Side-chain swaps in a minibinder against a FeoA-like domain-containing protein

The target is the ferrous iron transporter FeoA-like domain-containing protein from an unclassified member of candidate division Zixibacteria.

Target sequence: MEDHREHALEELLEALYKAREDGRTPIEPSSLPLATIPTKTEMNTFIERHLLNYHNGKVELTPEGNAIAELLVRRHRLAERLFSEILDLNDNGLHSTSCSFEHVLDPAVTESVCTMLGHPPTCPHGKRIPPGECCRESRREVAPIVIPLKDLPVGSNARIVFITTPYHQRLSRLVNLGVVPGGRIFLHQKRPSFLLRLGATEVAIDEQIASEIFVRKME

Starting binder sequence: GRYRVFAYDKPGGRRLHVLSRDDGESLIILRLIWQLEFVRDVTRAGLARIPDPDSRQARDLRALLERTERALVKQRAILAARIAAAQ

This is the structural model for those sequences.
Amino acid sequence: MEDHREHALEELLEALYKAREDGRTPIEPSSLPLATIPTKTEMNTFIERHLLNYHNGKVELTPEGNAIAELLVRRHRLAERLFSEILDLNDNGLHSTSCSFEHVLDPAVTESVCTMLGHPPTCPHGKRIPPGECCRESRREVAPIVIPLKDLPVGSNARIVFITTPYHQRLSRLVNLGVVPGGRIFLHQKRPSFLLRLGATEVAIDEQIASEIFVRKME
Amino acid sequence: GRYRVFAYDKPGGRRLHVLSRDDGESLIILRLIWQLEFVRDVTRAGLARIPDPDSRQARDLRALLERTERALVKQRAILAARIAAAQ
Repeated sequence: MEDHREHALEELLEALYKAREDGRTPIEPSSLPLATIPTKTEMNTFIERHLLNYHNGKVELTPEGNAIAELLVRRHRLAERLFSEILDLNDNGLHSTSCSFEHVLDPAVTESVCTMLGHPPTCPHGKRIPPGECCRESRREVAPIVIPLKDLPVGSNARIVFITTPYHQRLSRLVNLGVVPGGRIFLHQKRPSFLLRLGATEVAIDEQIASEIFVRKME
Repeated sequence: GRYRVFAYDKPGGRRLHVLSRDDGESLIILRLIWQLEFVRDVTRAGLARIPDPDSRQARDLRALLERTERALVKQRAILAARIAAAQ
């Protein structure tokens, strides 16, 4: 079936990417850890799509094939990191579950997973997680549950979840201003300073302090 | 309420100092609940799109969903108990 063939292509591309990471490409397809080795007809189809180079019985990724493989490896390794952290999956089920979950990750969901995990550089096995656009550029995060106050949109209500800072005295100042975990705020403006409304009181803070306060946006 | 400063490691090896209204365990639990809710919602949406409910992918995602939902029940109960004790 066409869906079976695309799944086989994805497995091949991921396997080739991993082999290249280990310095083992170009490589014979029979040496790859594949459930099903592609037929000659399937291999020719992949070559016609400009995803692979095939010479003298050995295969390696083209630049185009590498771009696809990198996205697949990124999704897989993010899924492994997520399940290892939140479900303590470190057994035989981690790979299978991660492979099955990988297919439900579209680009926006993948960025949300990456952001939720804090842009992790490595998977649970110590392998590099290829970075995405959310890692390389200053972009608005699409759907993080808890964000720095500095990234909250103007005109939003939020609840303070926690405050982080290297200095205890800064924590005392924030508490004295009424800026505490559990408190509700409304962000009025970001220029020339962050202006927060807390009940009937307004508090002005700079961007540095706004980067240390973490909030959950409220509807 | 009282506040505590504590530290925990984030993915990627960074250490954070956190001020929380509750002890640090409540914040860790709340963060875990949010992550589990995200996995549950994405997994449910993914399952709805799989044509063959008897496929390996569908079975793996149902098992993941069941495990995620059990973890959510457990963590929400723990959080609720901590909130009640803080009253």

All structures and outcomes described here are computed predictions, and none is confirmed by experiment.

With Leu36Tyr, Phe38His and Arg56Ala in the starting binder, which is the first template, predicted affinity falls sharply. The variant cannot be placed reliably on the target. In the template, Leu36 and Phe38 of the first helix cover hydrophobic ground, the former at target Ile86 and Leu87, the latter at target Ser112, Val113 and Met116. Arg56, in the second helix, only grazes the surface. Added bulk at 36 or polarity at 38 may spoil the fit, and the swaps are dropped.

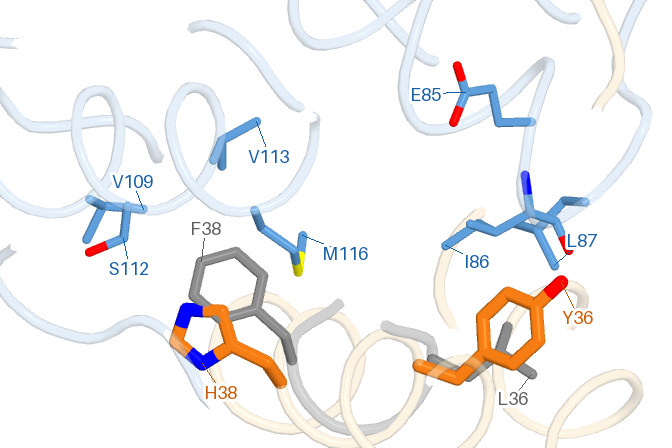
Phe38His and Leu36Tyr laid onto the template's pose near target Ile86, Leu87, Val113 and Met116, with old side chains gray, new ones orange and target residues blue. The close-ups each come from a single predicted structure, whose polar contacts are dashed; the text goes by what most predictions agree on, which may be fewer bonds.

For Leu27Lys, Gln35Ser and Leu61Met, the forecast is a loss of affinity. In the template, Leu27 meets target Phe162, Gln35 lies against target Ile86 and Met116, and Leu61 rests on target Ser100 and Phe101. Serine has less reach than glutamine, and lysine brings charge to a nonpolar contact. Either could matter, but the variant's placement is too uncertain to tell.

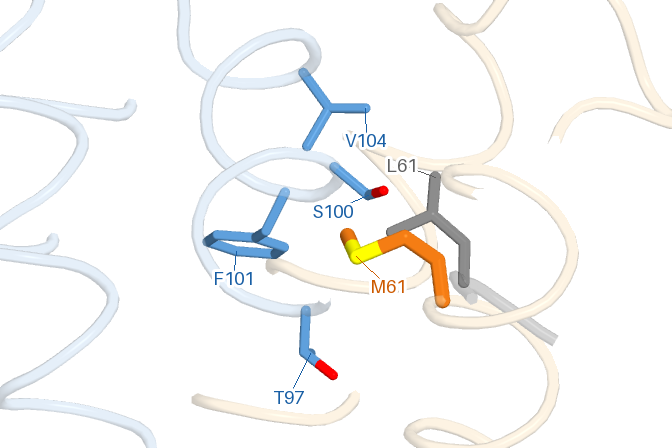
Leu61Met laid onto the template's pose near target Thr97, Ser100, Phe101 and Val104.

According to the prediction, Arg21Gln, Leu30Phe and Trp34Met leave the binder about as good at holding the target as before. The pose shifts, but neither loop position 21 nor first-helix positions 30 and 34 engage the target consistently with either side chain, which probably explains the tolerance. The template is kept.

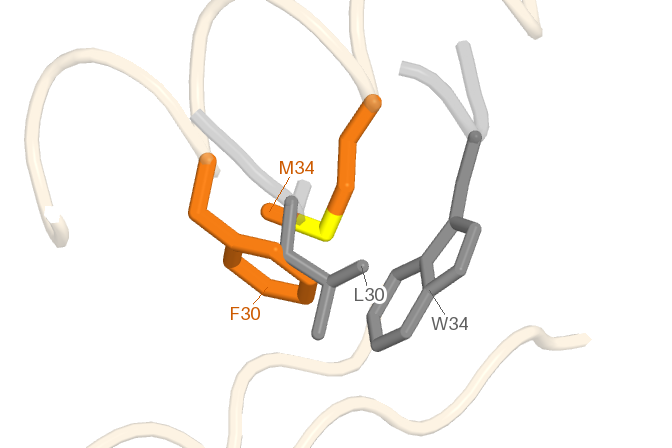
Trp34Met and Leu30Phe with the old binder laid onto the new pose and no target residue close enough to draw.

Modeling suggests that, upon Leu16Ile, Gln35Met and Val39Tyr, the binder loses much of its affinity. No dependable complex emerges. Leu16 is a loop residue outside the interface, whereas Val39 of the first helix nestles against target Leu82, Phe83 and Ile86. Tyrosine may be too large for that spot, although the loss of the Gln35 amide, one turn away, could also contribute.

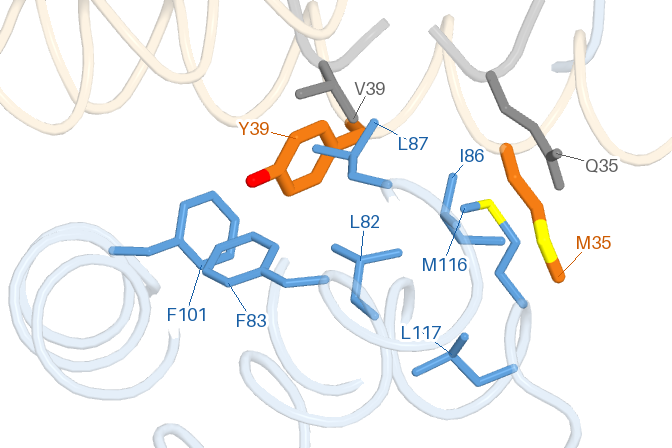
Val39Tyr and Gln35Met beside target Leu82, Phe83, Ile86 and Met116.

Arg31Asn, Val39Ser and Arg49Tyr, compared with the template, are predicted to reduce affinity greatly. The variant has no well-defined position on the target. The two arginines of the first helix only brush target Glu85 and Val104, respectively, so suspicion falls on position 39, where serine offers a hydroxyl to a nonpolar patch. Together with the tyrosine variant, this suggests a need for a compact hydrophobic side chain.

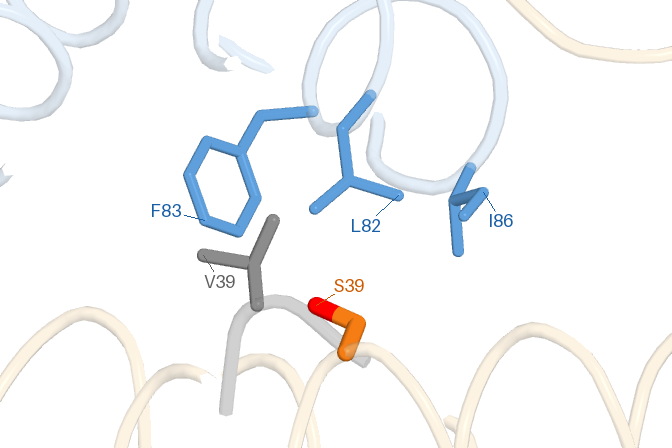
Val39Ser beside target Leu82, Phe83 and Ile86.

Arg14Ser, Leu19Val and Ser20Lys are evaluated together, and the computed effect on binding is about neutral. Loop positions 14 and 20 stay clear of the interface. The pose shifts, and the shorter valine in the binder's second strand gives up the contact that Leu19 makes with target Ile163. That contact seems dispensable, but without a gain the template stands.

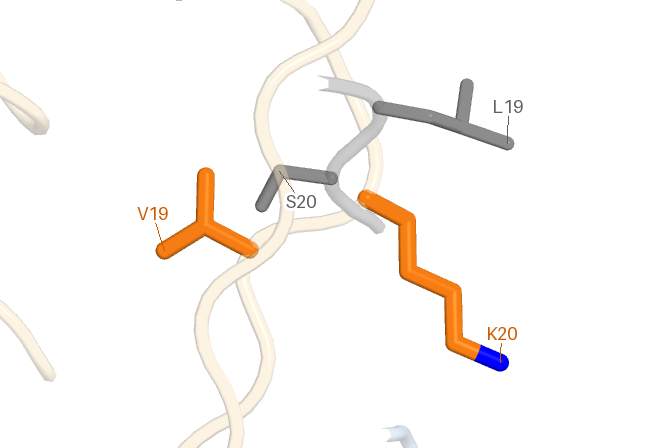
Leu19Val and Ser20Lys with the old binder laid onto the new pose and no target residue within drawing range.

With Gln35Tyr, Phe38Tyr and Asp60Glu, the modeled affinity drops steeply. No trustworthy arrangement of the two chains is found. In the template, Gln35 and Phe38 both lean on target Met116, so a new ring and a new hydroxyl may crowd that region. Asp60, in the second helix, hydrogen bonds to target Ser96 and Ser100, and a longer acid could alter that geometry. The three effects cannot be separated here.

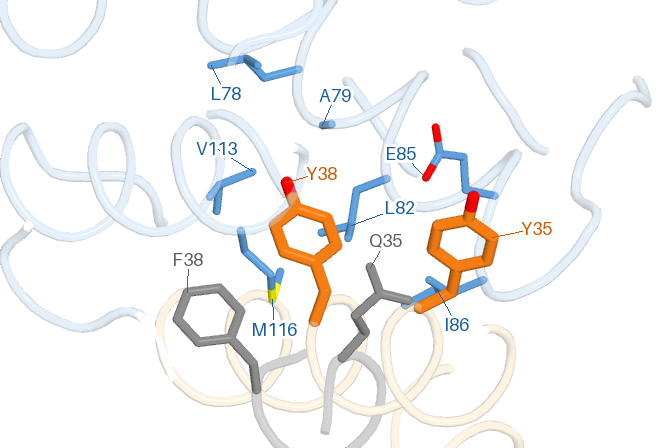
Phe38Tyr and Gln35Tyr laid onto the template's pose near target Leu82, Ile86, Val113 and Met116.

For Pro11Phe, Trp34Gln and Leu64Trp, the forecast is a large loss of affinity. The binding mode becomes uncertain. Pro11, in a loop, and Trp34 have no regular partner on the target, but Leu64 of the second helix fits against target Phe83, Thr97 and Phe101. The likeliest reading is that an indole ring overfills a space suited to leucine.

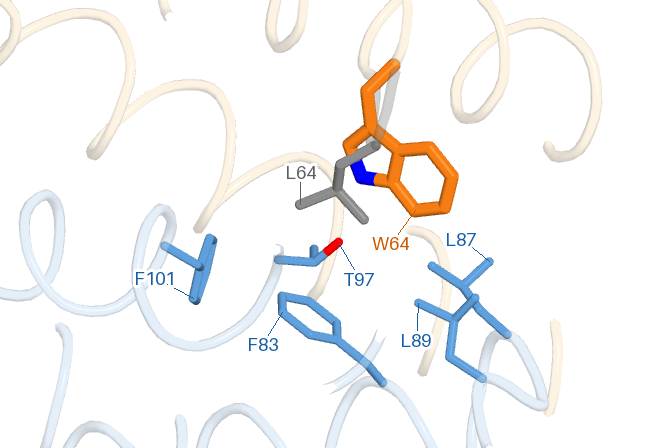
Leu64Trp laid onto the template's pose near target Phe83, Leu87, Thr97 and Phe101.

According to the prediction, Pro11Arg, Arg49Glu and Leu61Met make the binder neither better nor worse overall at holding the target. Position 11 remains free, and position 49 loses its faint touch on target Val104. In a shifted pose, the flexible Met61 keeps target Phe101 and trades Ser100 for Val104. Its tolerance here points to Leu27Lys or Gln35Ser as the likelier cause of the earlier loss. The template is unchanged.

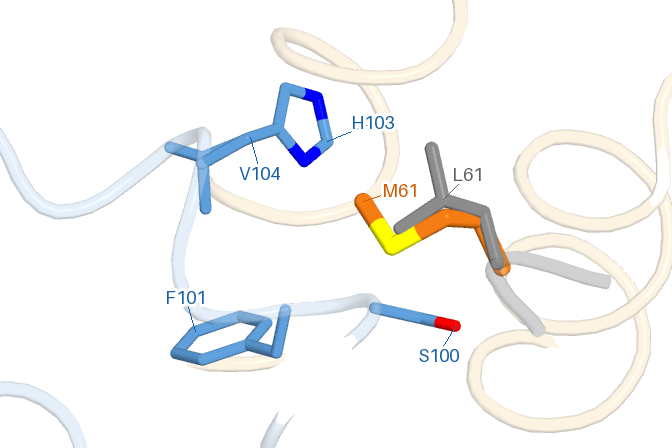
Leu61Met near target Ser100, Phe101, His103 and Val104, with the old binder laid onto the new pose.

Modeling suggests that, upon Pro11Glu, Leu27Tyr and Arg31Lys, the binder roughly retains its affinity. The pose moves, and Tyr27 takes over the leucine's contact with target Phe162, a natural partner for an aromatic ring. Lys31 skims target Met116 where the arginine skims Glu85, and position 11 again lies outside the interface. None of these swaps is carried forward.

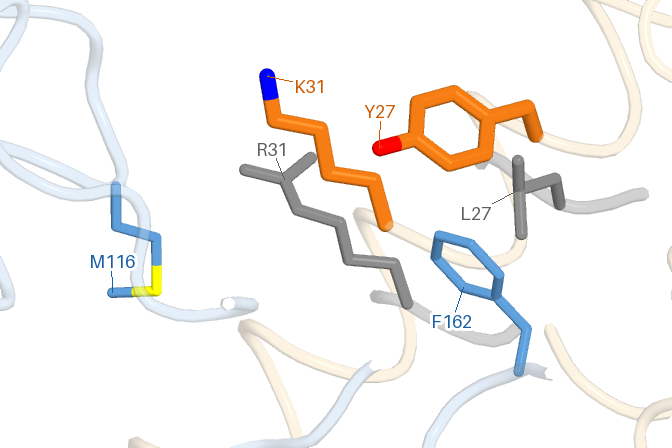
Leu27Tyr and Arg31Lys near target Phe162 and Met116, with the old binder laid onto the new pose.

Leu19Met, Gln57Tyr and Leu64Glu, relative to the template, are expected to weaken binding severely. The variant finds no convincing site. Glutamate at 64 would put a charge against target Phe83 and Phe101, a probable penalty given the cost of burying an acid. Tyrosine at 57 may also disrupt the glutamine's hydrogen bond to the backbone of target Ser100. Position 19, already shown to tolerate valine, is a weaker suspect.

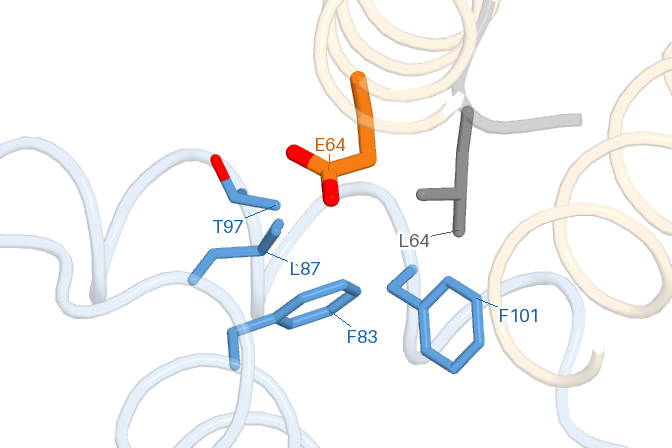
Leu64Glu beside target Phe83, Leu87, Thr97 and Phe101.

Leu19Val, Phe38Trp and Gly46Trp are assessed next, and the predicted effect on binding is strongly unfavorable. The complex is poorly defined. Since Leu19Val is tolerated in another variant, the tryptophans are the probable cause. One enlarges the ring that sits against target Val113 and Met116. The other adds bulk where Gly46 of the first helix passes close to target Val104.

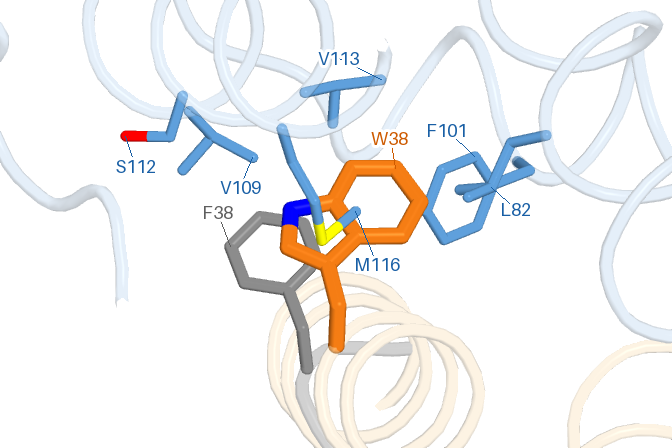
Phe38Trp laid onto the template's pose near target Val109, Ser112, Val113 and Met116.

With Val5Phe, Phe38Tyr and Arg67Pro, predicted affinity falls. Placement is again unreliable. Val5, in a loop, has only a glancing contact with target Leu171. Arg67 lies along target loop residues Leu87 and Leu89 and hydrogen bonds to the Leu87 backbone. Proline cannot supply that bond and may kink the second helix. The hydroxyl added at 38 is also suspect, as every variant altering Phe38 fares poorly.

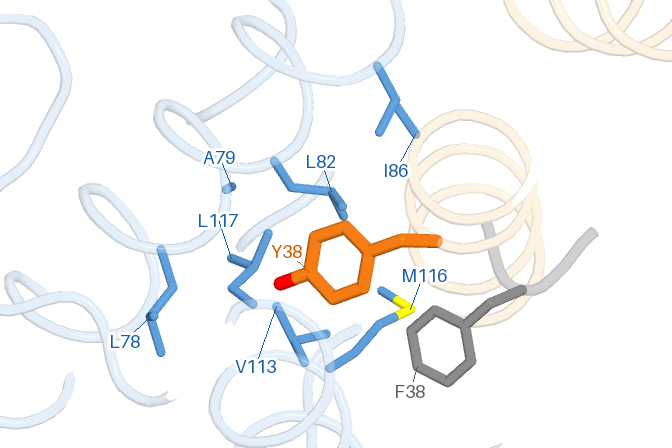
Phe38Tyr laid onto the template's pose near target Leu82, Ile86, Val113 and Met116.

For Val18Ala, Leu36Val and Leu61Thr, the forecast is little change in affinity. Strand position 18 does not engage the target. Val36 keeps target Ile86 but loses Leu87, and Thr61 lets go of target Ser100 and Phe101. As the pose shifts, binder Gln57 and Asp60 also lose their hydrogen bonds to target Ser100. These contacts may be less important than they look, but the template is retained.

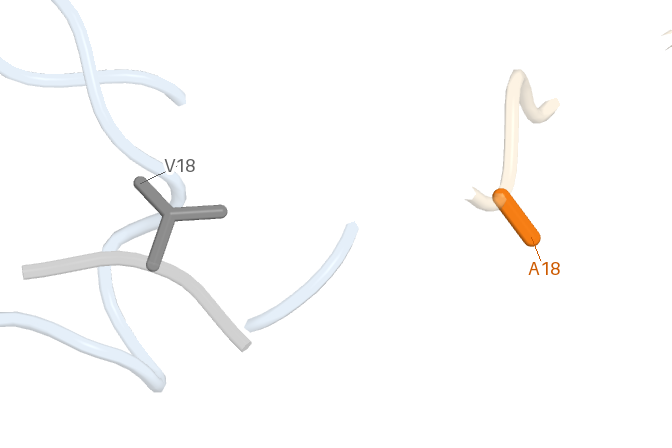
Val18Ala with the old binder laid onto the new pose and no target residue near enough to show.

According to the prediction, Tyr3Phe, Arg14Tyr and Arg49Asp leave the binder's hold on the target much as it is. In a shifted pose, the new loop aromatics make only light contact, Phe3 with target Thr164, Thr165 and Pro166, and Tyr14 with target Pro181. Asp49 loses touch with target Val104, while binder Trp34 gains target Met116. These changes seem too peripheral to matter and are not adopted.

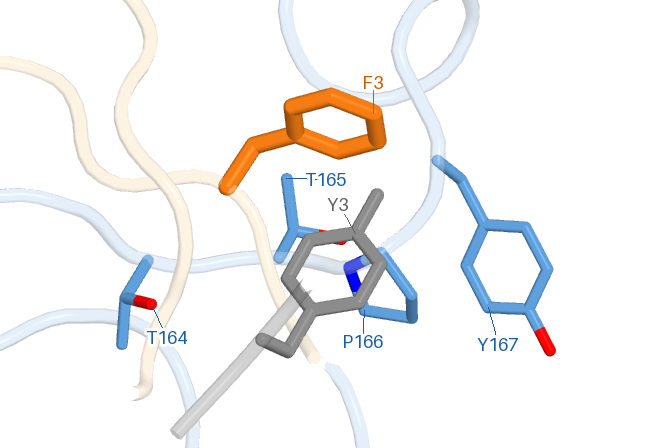
Tyr3Phe near target Thr164, Thr165, Pro166 and Tyr167, with the old binder laid onto the new pose.

Modeling suggests that, upon Asp22Glu, Gln57Thr and Asp60Glu, the binder gains affinity. Loop position 22 stays out of contact, but the second helix changes partners. Thr57 rests against target His103 and the longer Glu60 hydrogen bonds to it, replacing the bonds to target Ser96 and Ser100. In the shifted pose, binder Val42 and Leu61 gain target Val104, while Leu36 loses target Leu87 and Arg67 loses its backbone bond to that residue.

The new seating around target His103 and Val104 plausibly accounts for the gain, though no single swap can be credited. The result also suggests that the tyrosines caused the loss in the earlier variant carrying Asp60Glu. All three swaps enter the template.

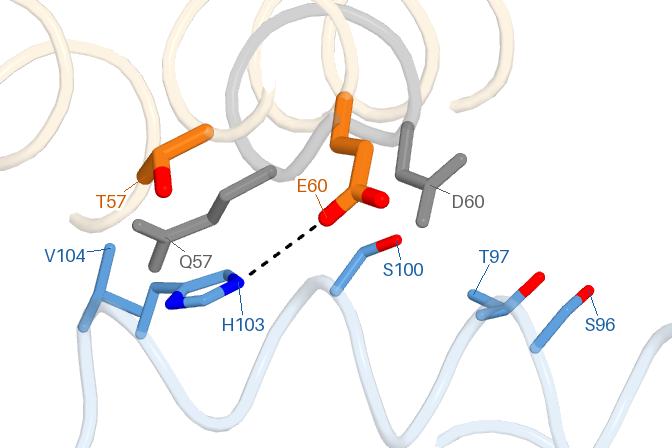
Asp60Glu and Gln57Thr beside target Ser96, Ser100, His103 and Val104.

Ala7Ile, Leu27Arg and Arg56Lys, compared with the new template, are predicted to reduce affinity. The binder adopts a different pose, in which Ile7 of the first strand meets target Pro181. Positions 27 and 56 have no lasting contact before or after, so the local contacts do not explain the loss. The swaps are dropped.

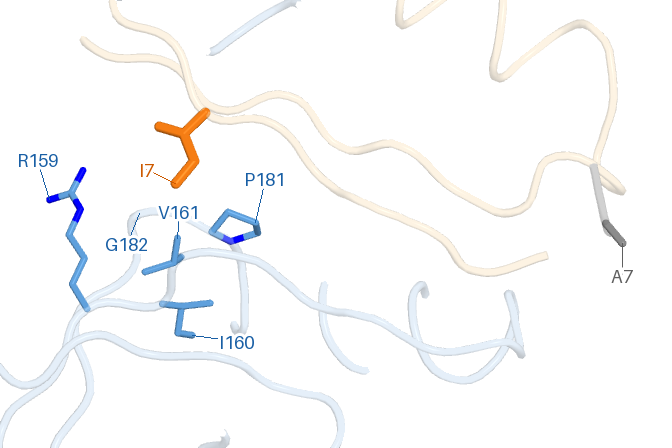
Ala7Ile near target Val161, Pro181 and Gly182, with the old binder laid onto the new pose.

Asp9Tyr, His17Val and Leu32Lys are evaluated together, and the predicted effect on binding is strongly favorable. The pose is different here too. Loop position 9 remains out of contact, and Val17 in the second strand gives up the histidine's light touches on target Ile163, Tyr167 and Leu171. In the first helix, Lys32 only grazes target Glu85 and Ile86, where the leucine sits firmly on Ile86. A positive charge near Glu85 may help, but these contacts do not account for so large a gain. All three swaps are kept.

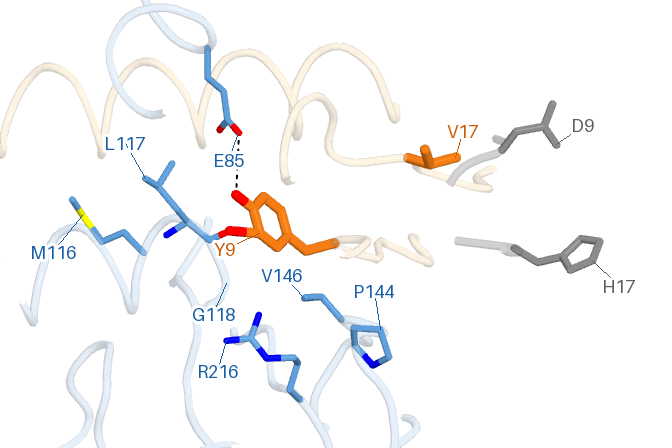
Asp9Tyr and His17Val with the old binder laid onto the new pose, shown with target residues including Glu85, Met116, Pro144 and Arg216.

This variant is the best overall, with a confidently modeled interface and a predicted affinity far above the start. It carries Asp9Tyr, His17Val, Asp22Glu, Leu32Lys, Gln57Thr and Asp60Glu.

Final binder sequence: GRYRVFAYYKPGGRRLVVLSREDGESLIILRKIWQLEFVRDVTRAGLARIPDPDSRTARELRALLERTERALVKQRAILAARIAAAQ

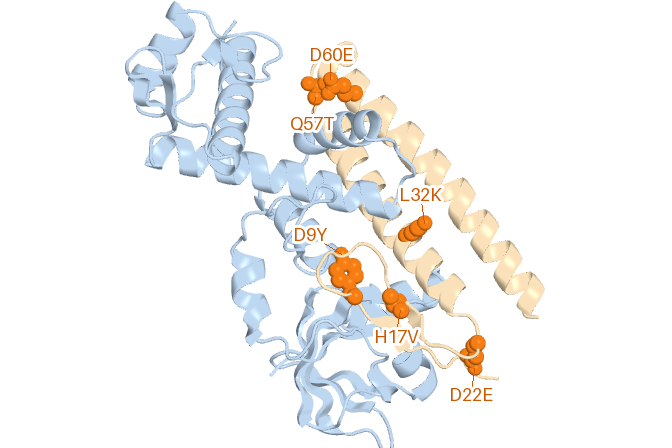
The final complex, with the target pale blue, the binder pale orange and side chains that differ from the start as orange spheres.

The predictions favor two binder helices laid across the target's hydrophobic helical surface. They favor phenylalanine at binder position 38 against target Val109, Ser112 and Met116, compact valine at 39 and leucine at 64 against target Phe83 and Phe101, and glutamine at 35 against target Leu82 and Ile86. Aliphatic side chains complete this core, with binder Leu36 on target Ile86, Val42 on Val104 and Val109, and Leu61 on Val104. Positions 36 and 61 appear to accept some smaller residues.

At the rim, the favored design forms a salt bridge from binder Arg31 to target Glu85, with Lys32 nearby, sets Thr57 and Glu60 against target His103, and lays Arg67 along target Leu87 and Leu89. The predictions disfavor variants with larger aromatics at binder positions 35, 36, 38, 39, 46 or 64, polar or charged replacements at 38, 39 or 64, or proline at 67. Because every swap is made alongside others, each of these preferences remains an inference.